# Editing a minibinder against an Acidobacteriota protein

The target was a peptidoglycan binding-like domain-containing protein from Acidobacteriota.

Target sequence: MARLQEFNGFTQVNLHASVGENGVNAKNDVIAVQALMRYGLNWRRSWADVQLPEPNGVMGPKTAALIRRFQQELRKSAGRGVIVDGRIDPAKGIRPSGRRAMWTILMLNTAAVETFLLSGSQGTSYIAEISKQYPAFKAAISSNGLGTLDLELEGSAPGVGTLGLSLE

Starting binder: QSEFIRRMEKKAIGSMPPVLMDLFYFFFFFFEIARNGYISKEDALKFYERKRERLENVKNKENKKMLREMFDEFEKELKKQ

The two are predicted to dock like this:
């Protein structure tokens, strides 16, 4: 599941597992990446030639290609500080400890922060703005804290449905 | 960690909106990969210049002023490398 992480009073989005080419592509992690990309990049002239997917949690070739393109764009300015492998891994902290490259997920957060600052939004944070624009993102970043109790209160919620109804 | 980072953190924690703290740590760890040789100093300075130019369009005057100061400090320190 995608998750929020906090450091020195600020909050950012991280992943639980990899997203993209050869990634685990868990639904909520894919939603988080798709929402960050759509919010952070969709308005930019350098991305005007494509339509960024709605955050639906489905990893397809279009989402995978756009992840690679984002890394390619970053590499134009950061050189060997960016690995272009089409995959976004969970960050291990806020810096690339033991790596030669930046964490792509943290660069997506920065793109979203830039968007928030340039928008002139009166909201409290870029995460709050993304959550308002993309309800699937809101659910994806908060689901781990609401586990079994929330599913029982909702009755036969789809997630618990696999537990009790489907063997495939 | 260096005295530079500690000084910048002390200044930021007491005065910056949380959203600017994200940019502070982005600039900090971008500075670290440049200092460790993963990108050249010239490329790192070009990156900061491009970010500075884009972020001049931030509408909030206090945020814009803080961003300018942040760019100045990181660029100055990077040039000392």
């Amino acid at each position: 599941m995608a998750r929020l992480q906090e450091f020195n009073g600020f909050t950012q989005v991280n992943l639980h597992a990899s997203v993209g080419e050869n990634g685990v592509n868990a639904k909520n992690d894919v939603i988080a990446v798709q929402a960050l990309m759509r919010y952070g990049l969709n308005w930019r002239r350098s991305w005007a030639d494509v339509q960024l997917p709605e955050p639906n949690g489905v990893m397809g070739p279009k989402t995978a290609a756009l992840i690679r393109r984002f890394q390619q764009e970053l590499r134009k300015s950061a050189g060997r500080g960016v690995i272009v492998d089409g995959r976004i891994d969970p960050a291990k902290g806020i810096r690339p400890s033991g790596r030669r490259a930046m964490w792509t997920i943290l660069m997506l957060n920065t793109a979203a922060v830039e968007t928030f600052l340039l928008s002139g939004s009166q909201g409290t944070s870029y995460i709050a703005e993304i959550s308002k624009q993309y309800p699937a993102f809101k659910a994806a970043i908060s689901s781990n804290g609401l586990g079994t109790l929330d599913l029982e209160l909702e009755g036969s919620a789809p997630g618990v449905g696999t537990l009790g109804l489907s063997l495939e | 960690q260096s005295e530079f980072i500690r000084r910048m953190e002390k200044k930021a924690i007491g005065s910056m909106p949380p959203v600017l703290m994200d940019l502070f740590y982005f600039f900090f760890f971008f500075f670290e990969i440049a200092r460790n040789g993963y990108i050249s100093k010239e490329d790192a300075l070009k990156f900061y210049e491009r970010k500075r130019e884009r972020l001049e369009n931030v509408k909030n005057k206090e945020n814009k002023k803080m961003l300018r100061e942040m760019f100045d400090e990181f660029e100055k320190e990077l040039k000392k490398q």

All structures and effects on binding were computed predictions, not measurements.

## Mutant 1

The binder with Phe26 to His, Phe29 to Tyr and Arg54 to Lys showed far poorer predicted binding than the starting template. The more polar rings left target Met107 and Met102 for other partners, and Lys54 lacked arginine's salt bridge to target Glu114. The binder shifted, and its Asp22 lost its hydrogen bonds.

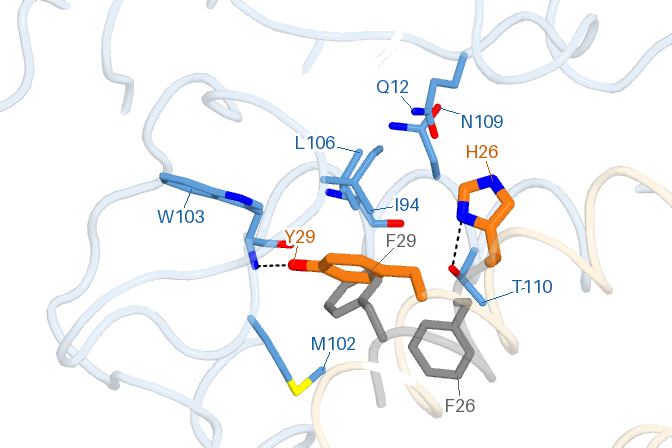
Phe26 to His and Phe29 to Tyr (old gray, new orange) near target Ile94, Met102 and Thr110 (blue). Each close-up shows one of several predicted models, with close polar atoms joined by dashes; the discussion ignores those that don't recur across predictions.

## Mutant 2

The binder bearing Val19 to Ile and Lys59 to Pro was predicted to outperform the template, and replaced it. Ile19, on helix 2, kept valine's contacts with target Val113, Phe116 and Leu117 and also reached target Tyr126. In a binder loop, Pro59 settled against target Leu118 and Gly120, where lysine had only grazed the surface. Either edit may have buried more nonpolar area.

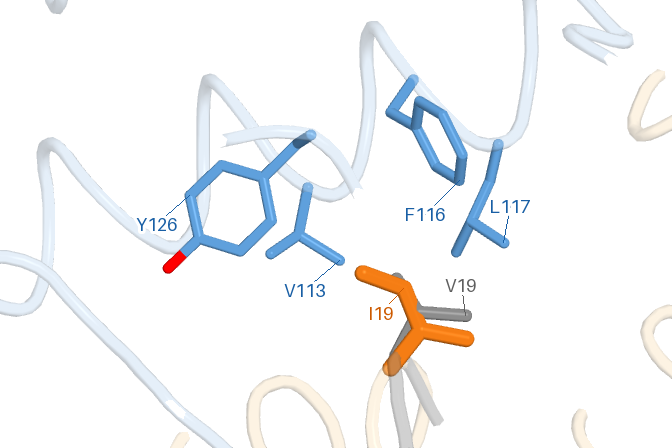
Val19 to Ile beside target Val113, Phe116, Leu117 and Tyr126.

## Mutant 3

For Glu9 to Asp, Phe26 to Met and Tyr38 to Ala, the computed verdict was strongly destabilizing for binding. The shorter Asp9 lost the salt bridge to target Arg95, Met26 traded target Met107 for Leu106, and Ala38 gave up most packing against target Arg80 and Arg100. Together these losses may explain why the binder moved.

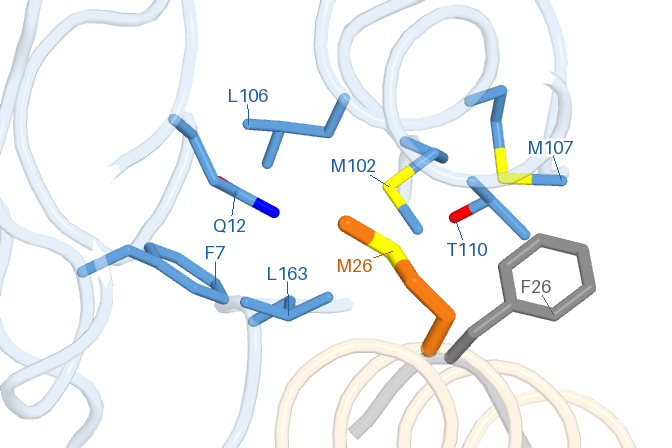
Phe26 to Met near target Leu106 and Met107, with the old binder overlaid on the new pose.

## Mutant 4

With Phe28 to Val, Ile33 to Trp, Arg50 to Leu and Pro59 to Ile, predicted affinity fell sharply. Val28 lost target Pro96, Leu50 could not hydrogen-bond to target Ser77, and Ile59 lost target Leu118. Bulky Trp33 left target Ala78 for the area around target Met102, possibly driving the accompanying shift in pose.

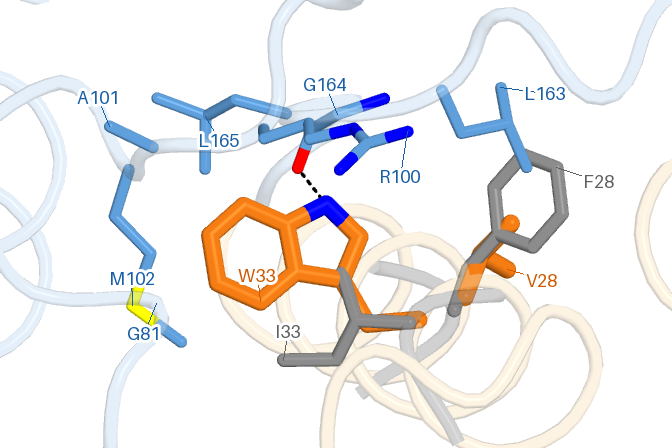
Ile33 to Trp and Phe28 to Val near target Gly81 and Met102, with the old binder overlaid on the new pose.

## Mutant 5

As for Phe26 to Leu, Phe30 to Val and Val58 to Ile, this mutant was modelled to bind much like the template, which stayed. Leu26 kept only target Met107, Val30 withdrew from target Ser77 and Ala78, and Ile58 kept only target Leu117. The thinner contacts did not explain the tie, but apparently neither ring was essential.

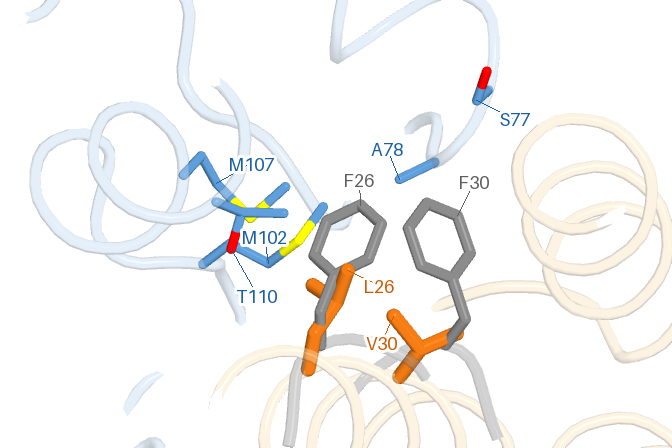
Phe26 to Leu and Phe30 to Val near target Ala78, Met102 and Met107.

## Mutant 6

The Leu20 to Trp, Ile33 to Met and Lys51 to His mutant showed much poorer predicted binding. Trp20 lost target Leu117 despite its size, Met33 moved from target Ala78 to Met102, and His51 replaced a salt bridge to target Glu114 with a hydrogen bond. The whole binder settled differently.

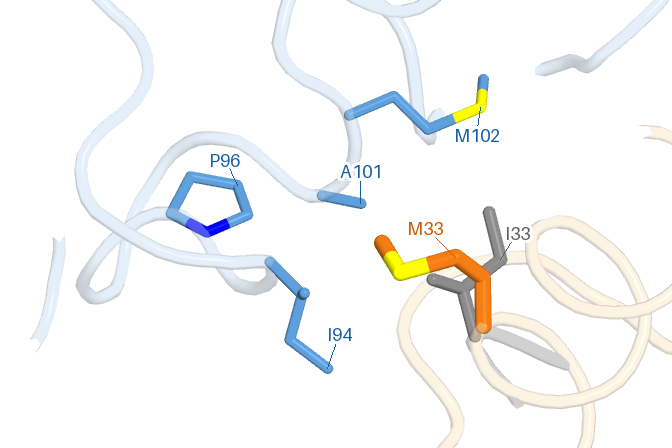
Ile33 to Met near target Pro96 and Met102, with the old binder overlaid on the new pose.

## Mutant 7

The binder bearing Pro18 to Gln, Phe29 to Leu, Ile33 to Trp and Tyr38 to Glu was predicted to fall far behind the template. Gln18 lost target Gly9, Leu29 kept only target Pro96, and Trp33 again left target Ala78 in a shifted pose. Glu38 found no lasting partner, although its charge might have suited the target arginines that tyrosine had touched.

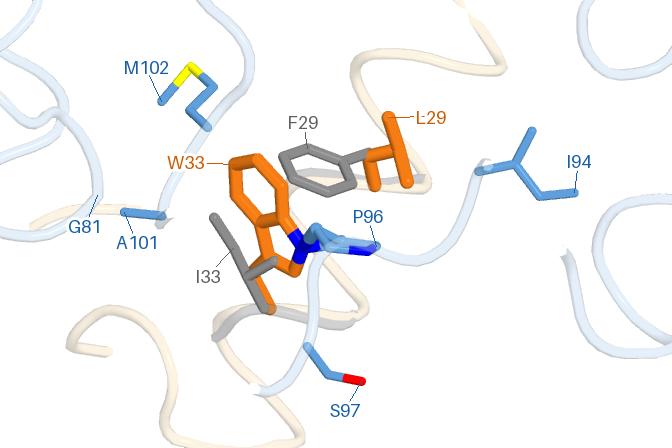
Phe29 to Leu and Ile33 to Trp near target Pro96 and Met102, with the old binder overlaid on the new pose.

## Mutant 8

Ile13 to Glu, Phe28 to Lys, Glu32 to Thr and Arg54 to Glu were together computed to be severely destabilizing for binding. Glu13 lost target Asn8, and Lys28 left target Pro96. Arg54 had rested on target Leu118, whereas Glu54 sat near the likewise negative target Glu114, probably repelling it.

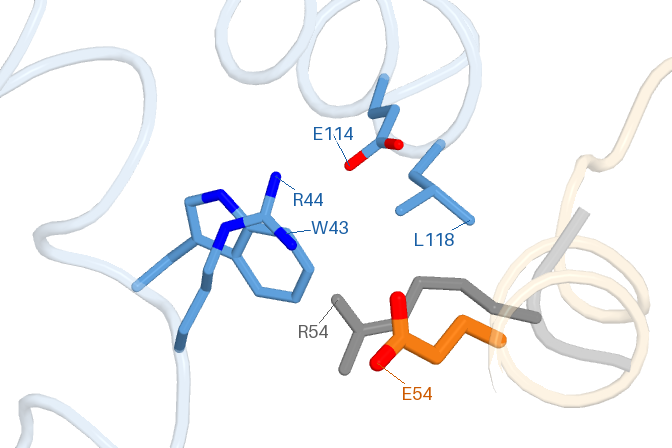
Arg54 to Glu near target Arg44, Glu114 and Leu118.

## Mutant 9

With Phe29 to Gly, Phe30 to Val and Tyr38 to Leu, predicted affinity climbed, giving a new template. Positions 29 and 30 surrendered most of their packing, but Leu38 formed a backbone-to-backbone hydrogen bond with target Arg80, and binder Ile33 gained target Met102. Removing bulky rings may have let the binder's loop fit more closely.

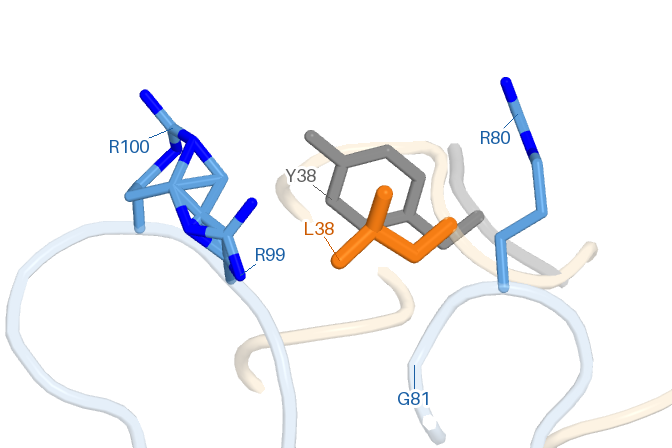
Tyr38 to Leu beside target Arg80, Gly81 and Arg100.

## Mutant 10

Given Glu9 to Lys, Leu20 to Ile, Leu38 to Phe and Leu55 to Val, the binder was expected to hold far more loosely. It could not be placed reliably, so its new contacts were unknown. The original residues had engaged target Asn8, Leu117, Arg80 and Glu114 respectively, so several separate patches were at stake.

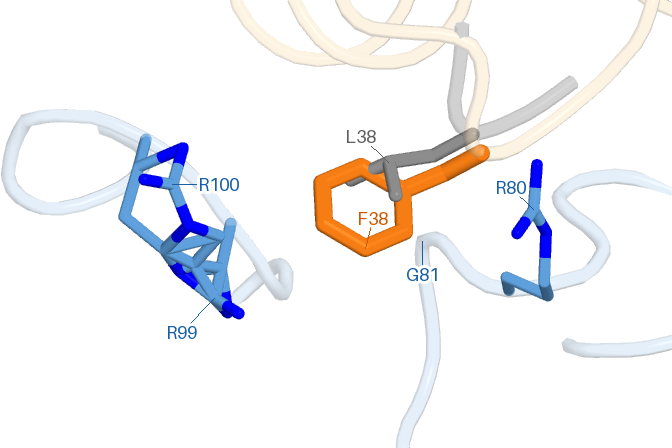
Leu38 to Phe near target Arg80 and Gly81, with the mutant overlaid on the template's pose.

## Mutant 11

The Asp22 to Thr, Leu23 to Phe, Tyr25 to Phe and Val58 to Arg mutant showed far poorer predicted binding. No trustworthy pose emerged to explain it. Possible causes included removing the hydroxyl of Tyr25, a residue that had hydrogen-bonded to target Asn8, and putting charge where Val58 had met target Leu117 and Leu118.

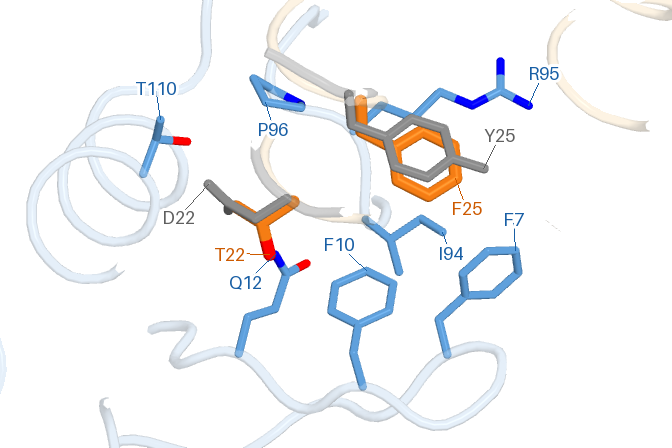
Asp22 to Thr and Tyr25 to Phe with target Phe7, Phe10 and Thr110.

## Mutant 12

The binder bearing Ile33 to Gln and Asp43 to Thr was predicted to underperform the template greatly. Position 43 only brushed target Ser77 before and after. Gln33 lost target Ala78, and binder Leu38 lost its backbone bond to target Arg80, suggesting that nonpolar Ile33 had supported that loop contact.

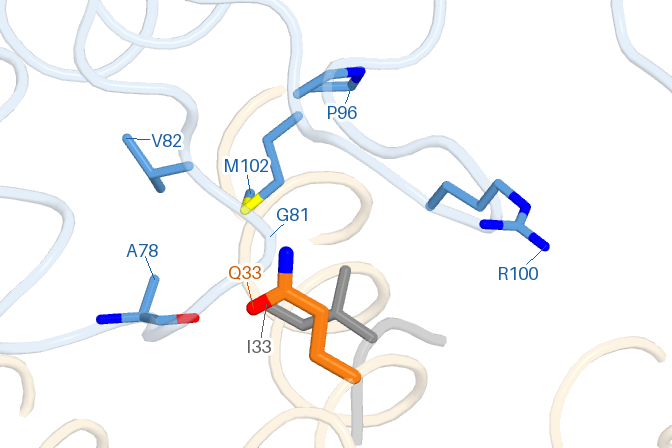
Ile33 to Gln near target Ala78, Gly81 and Met102.

## Mutant 13

For Leu38 to Arg, Ile39 to Asp and Phe47 to Val, the computed verdict was much weaker binding. Arg38 and Asp39 both hydrogen-bonded to target Arg80, but binder positions 33, 39 and 47 all lost target Ala78. Polar bonds apparently could not replace packing around that small nonpolar residue.

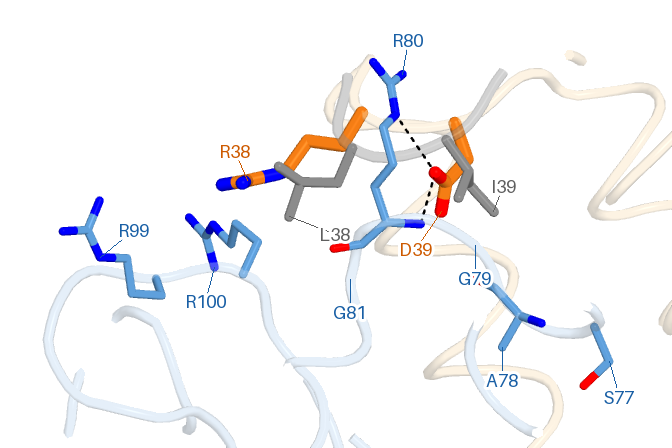
Leu38 to Arg and Ile39 to Asp beside target Ala78, Gly79 and Arg80.

## Mutant 14

With Pro18 to Ala, Leu23 to Phe, Ile33 to Arg and Leu38 to Glu, predicted affinity dropped steeply. The placement was too uncertain to read contacts. Charges at 33 and 38 may have disrupted packing around target Gly81, or Phe23 may have crowded leucine's former partner, target Val113.

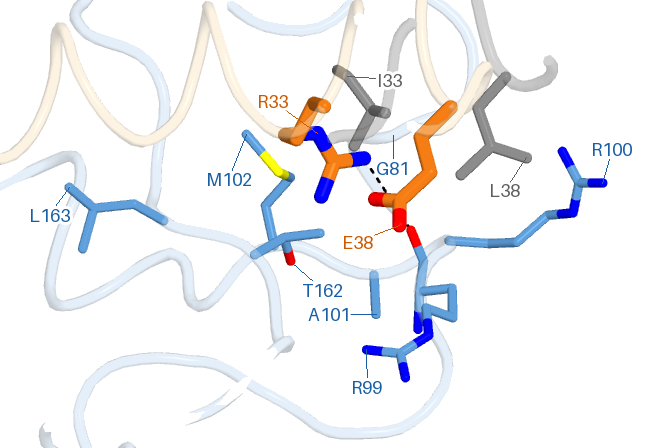
Ile33 to Arg and Leu38 to Glu with target Gly81, Arg100 and Met102.

## Mutant 15

As for Tyr25 to Asp and Ile39 to Leu, this mutant was modelled to bind far more loosely. Tyr25 had lain against target Phe7 and Ile94 and hydrogen-bonded to target Asn8, while the small, charged Asp25 touched only target Pro96. Leu39 lost target Gly79 but kept target Ala78, making the missing tyrosine the likelier cause.

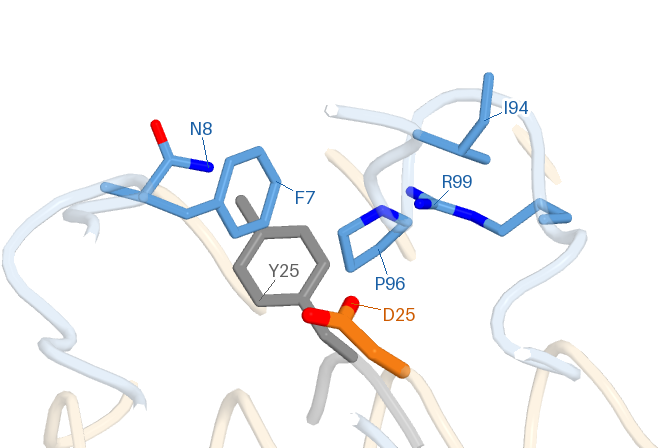
Tyr25 to Asp near target Phe7, Asn8, Ile94 and Pro96.

## Mutant 16

The Ile13 to Ser, Leu20 to Ile, Gly29 to Tyr and Arg54 to Tyr mutant showed much poorer predicted binding. Ser13 lost target Asn8, while Ile20 kept target Leu117. Both new tyrosines gained contacts, but the binder shifted. Tyr29 reached target Ile94 and may have displaced binder Tyr25, which lost that contact and its hydrogen bond.

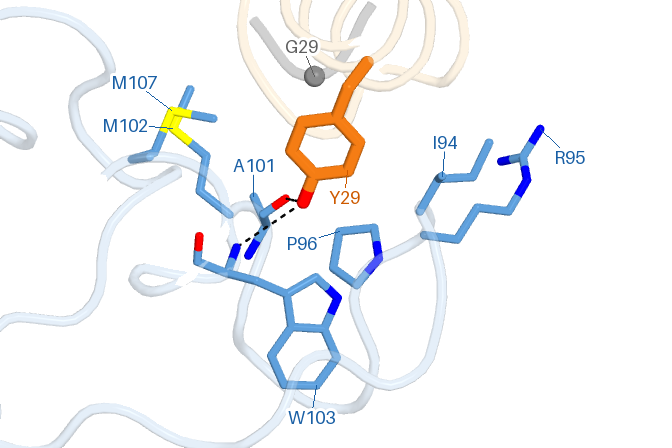
Gly29 to Tyr among target Ile94, Met102, Trp103 and Met107.

## Mutant 17

The binder bearing Asp22 to Pro, Phe28 to Val, Ile39 to Leu and Arg54 to Met was predicted to outperform the template, and replaced it. Pro22 gave up a hydrogen bond to target Thr110 but nestled against target Phe10, Gln12 and Val113. Met54 exchanged the salt bridge to target Glu114 for packing and removed a positive charge near target Arg44, plausibly easing repulsion. Val28 and Leu39 each lost some contact and may simply have been tolerated.

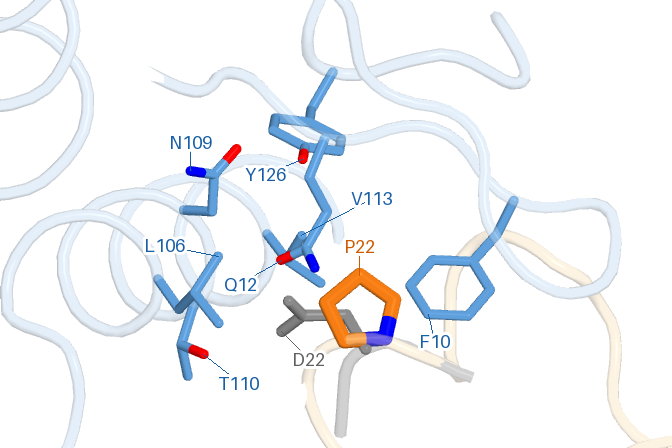
Asp22 to Pro beside target Phe10, Gln12, Thr110 and Val113.

## What the target wants

Mutant 17 was the best design, with far better predicted binding than the start. It combined the edits of mutants 2, 9 and 17.

Final binder: QSEFIRRMEKKAIGSMPPILMPLFYFFVGVFEIARNGLLSKEDALKFYERKREMLENVPNKENKKMLREMFDEFEKELKKQ

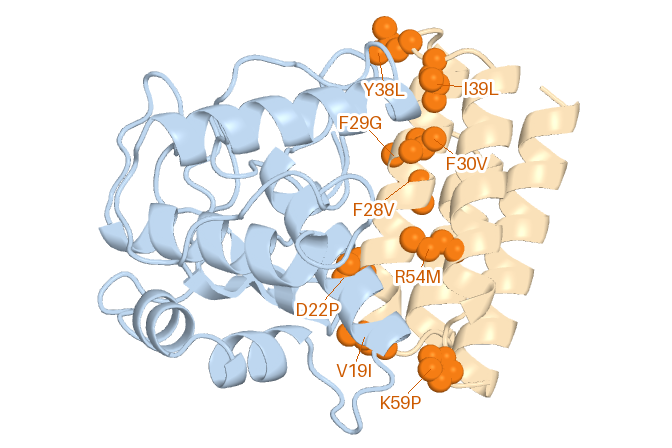
The final complex, with the target pale blue, the binder pale orange and changed side chains as orange spheres.

Because edits always came in groups, individual preferences remain inferences. The predictions favored a largely nonpolar face on binder helix 2: Ile19, Leu20 and Leu23 against the target helix around Val113 and Leu117, Pro18 and Pro22 on target Phe10, and Phe or Leu at 26 on target Met107. Binder Tyr25 supplied both aromatic packing and a hydrogen bond to target Asn8.

They also favored aliphatic Ile33, Leu38 and Ile or Leu at 39 along target Ala78 to Gly81, with small residues at binder positions 29 and 30. Binder Lys51 paired with target Glu114, while uncharged Met54, Val58 and Pro59 covered target Leu118.

The predictions disfavored binders that replaced Tyr25 or Ile33, put tyrosine at 29, carried charge at 38 or 39, or placed an acid at 54 beside target Glu114.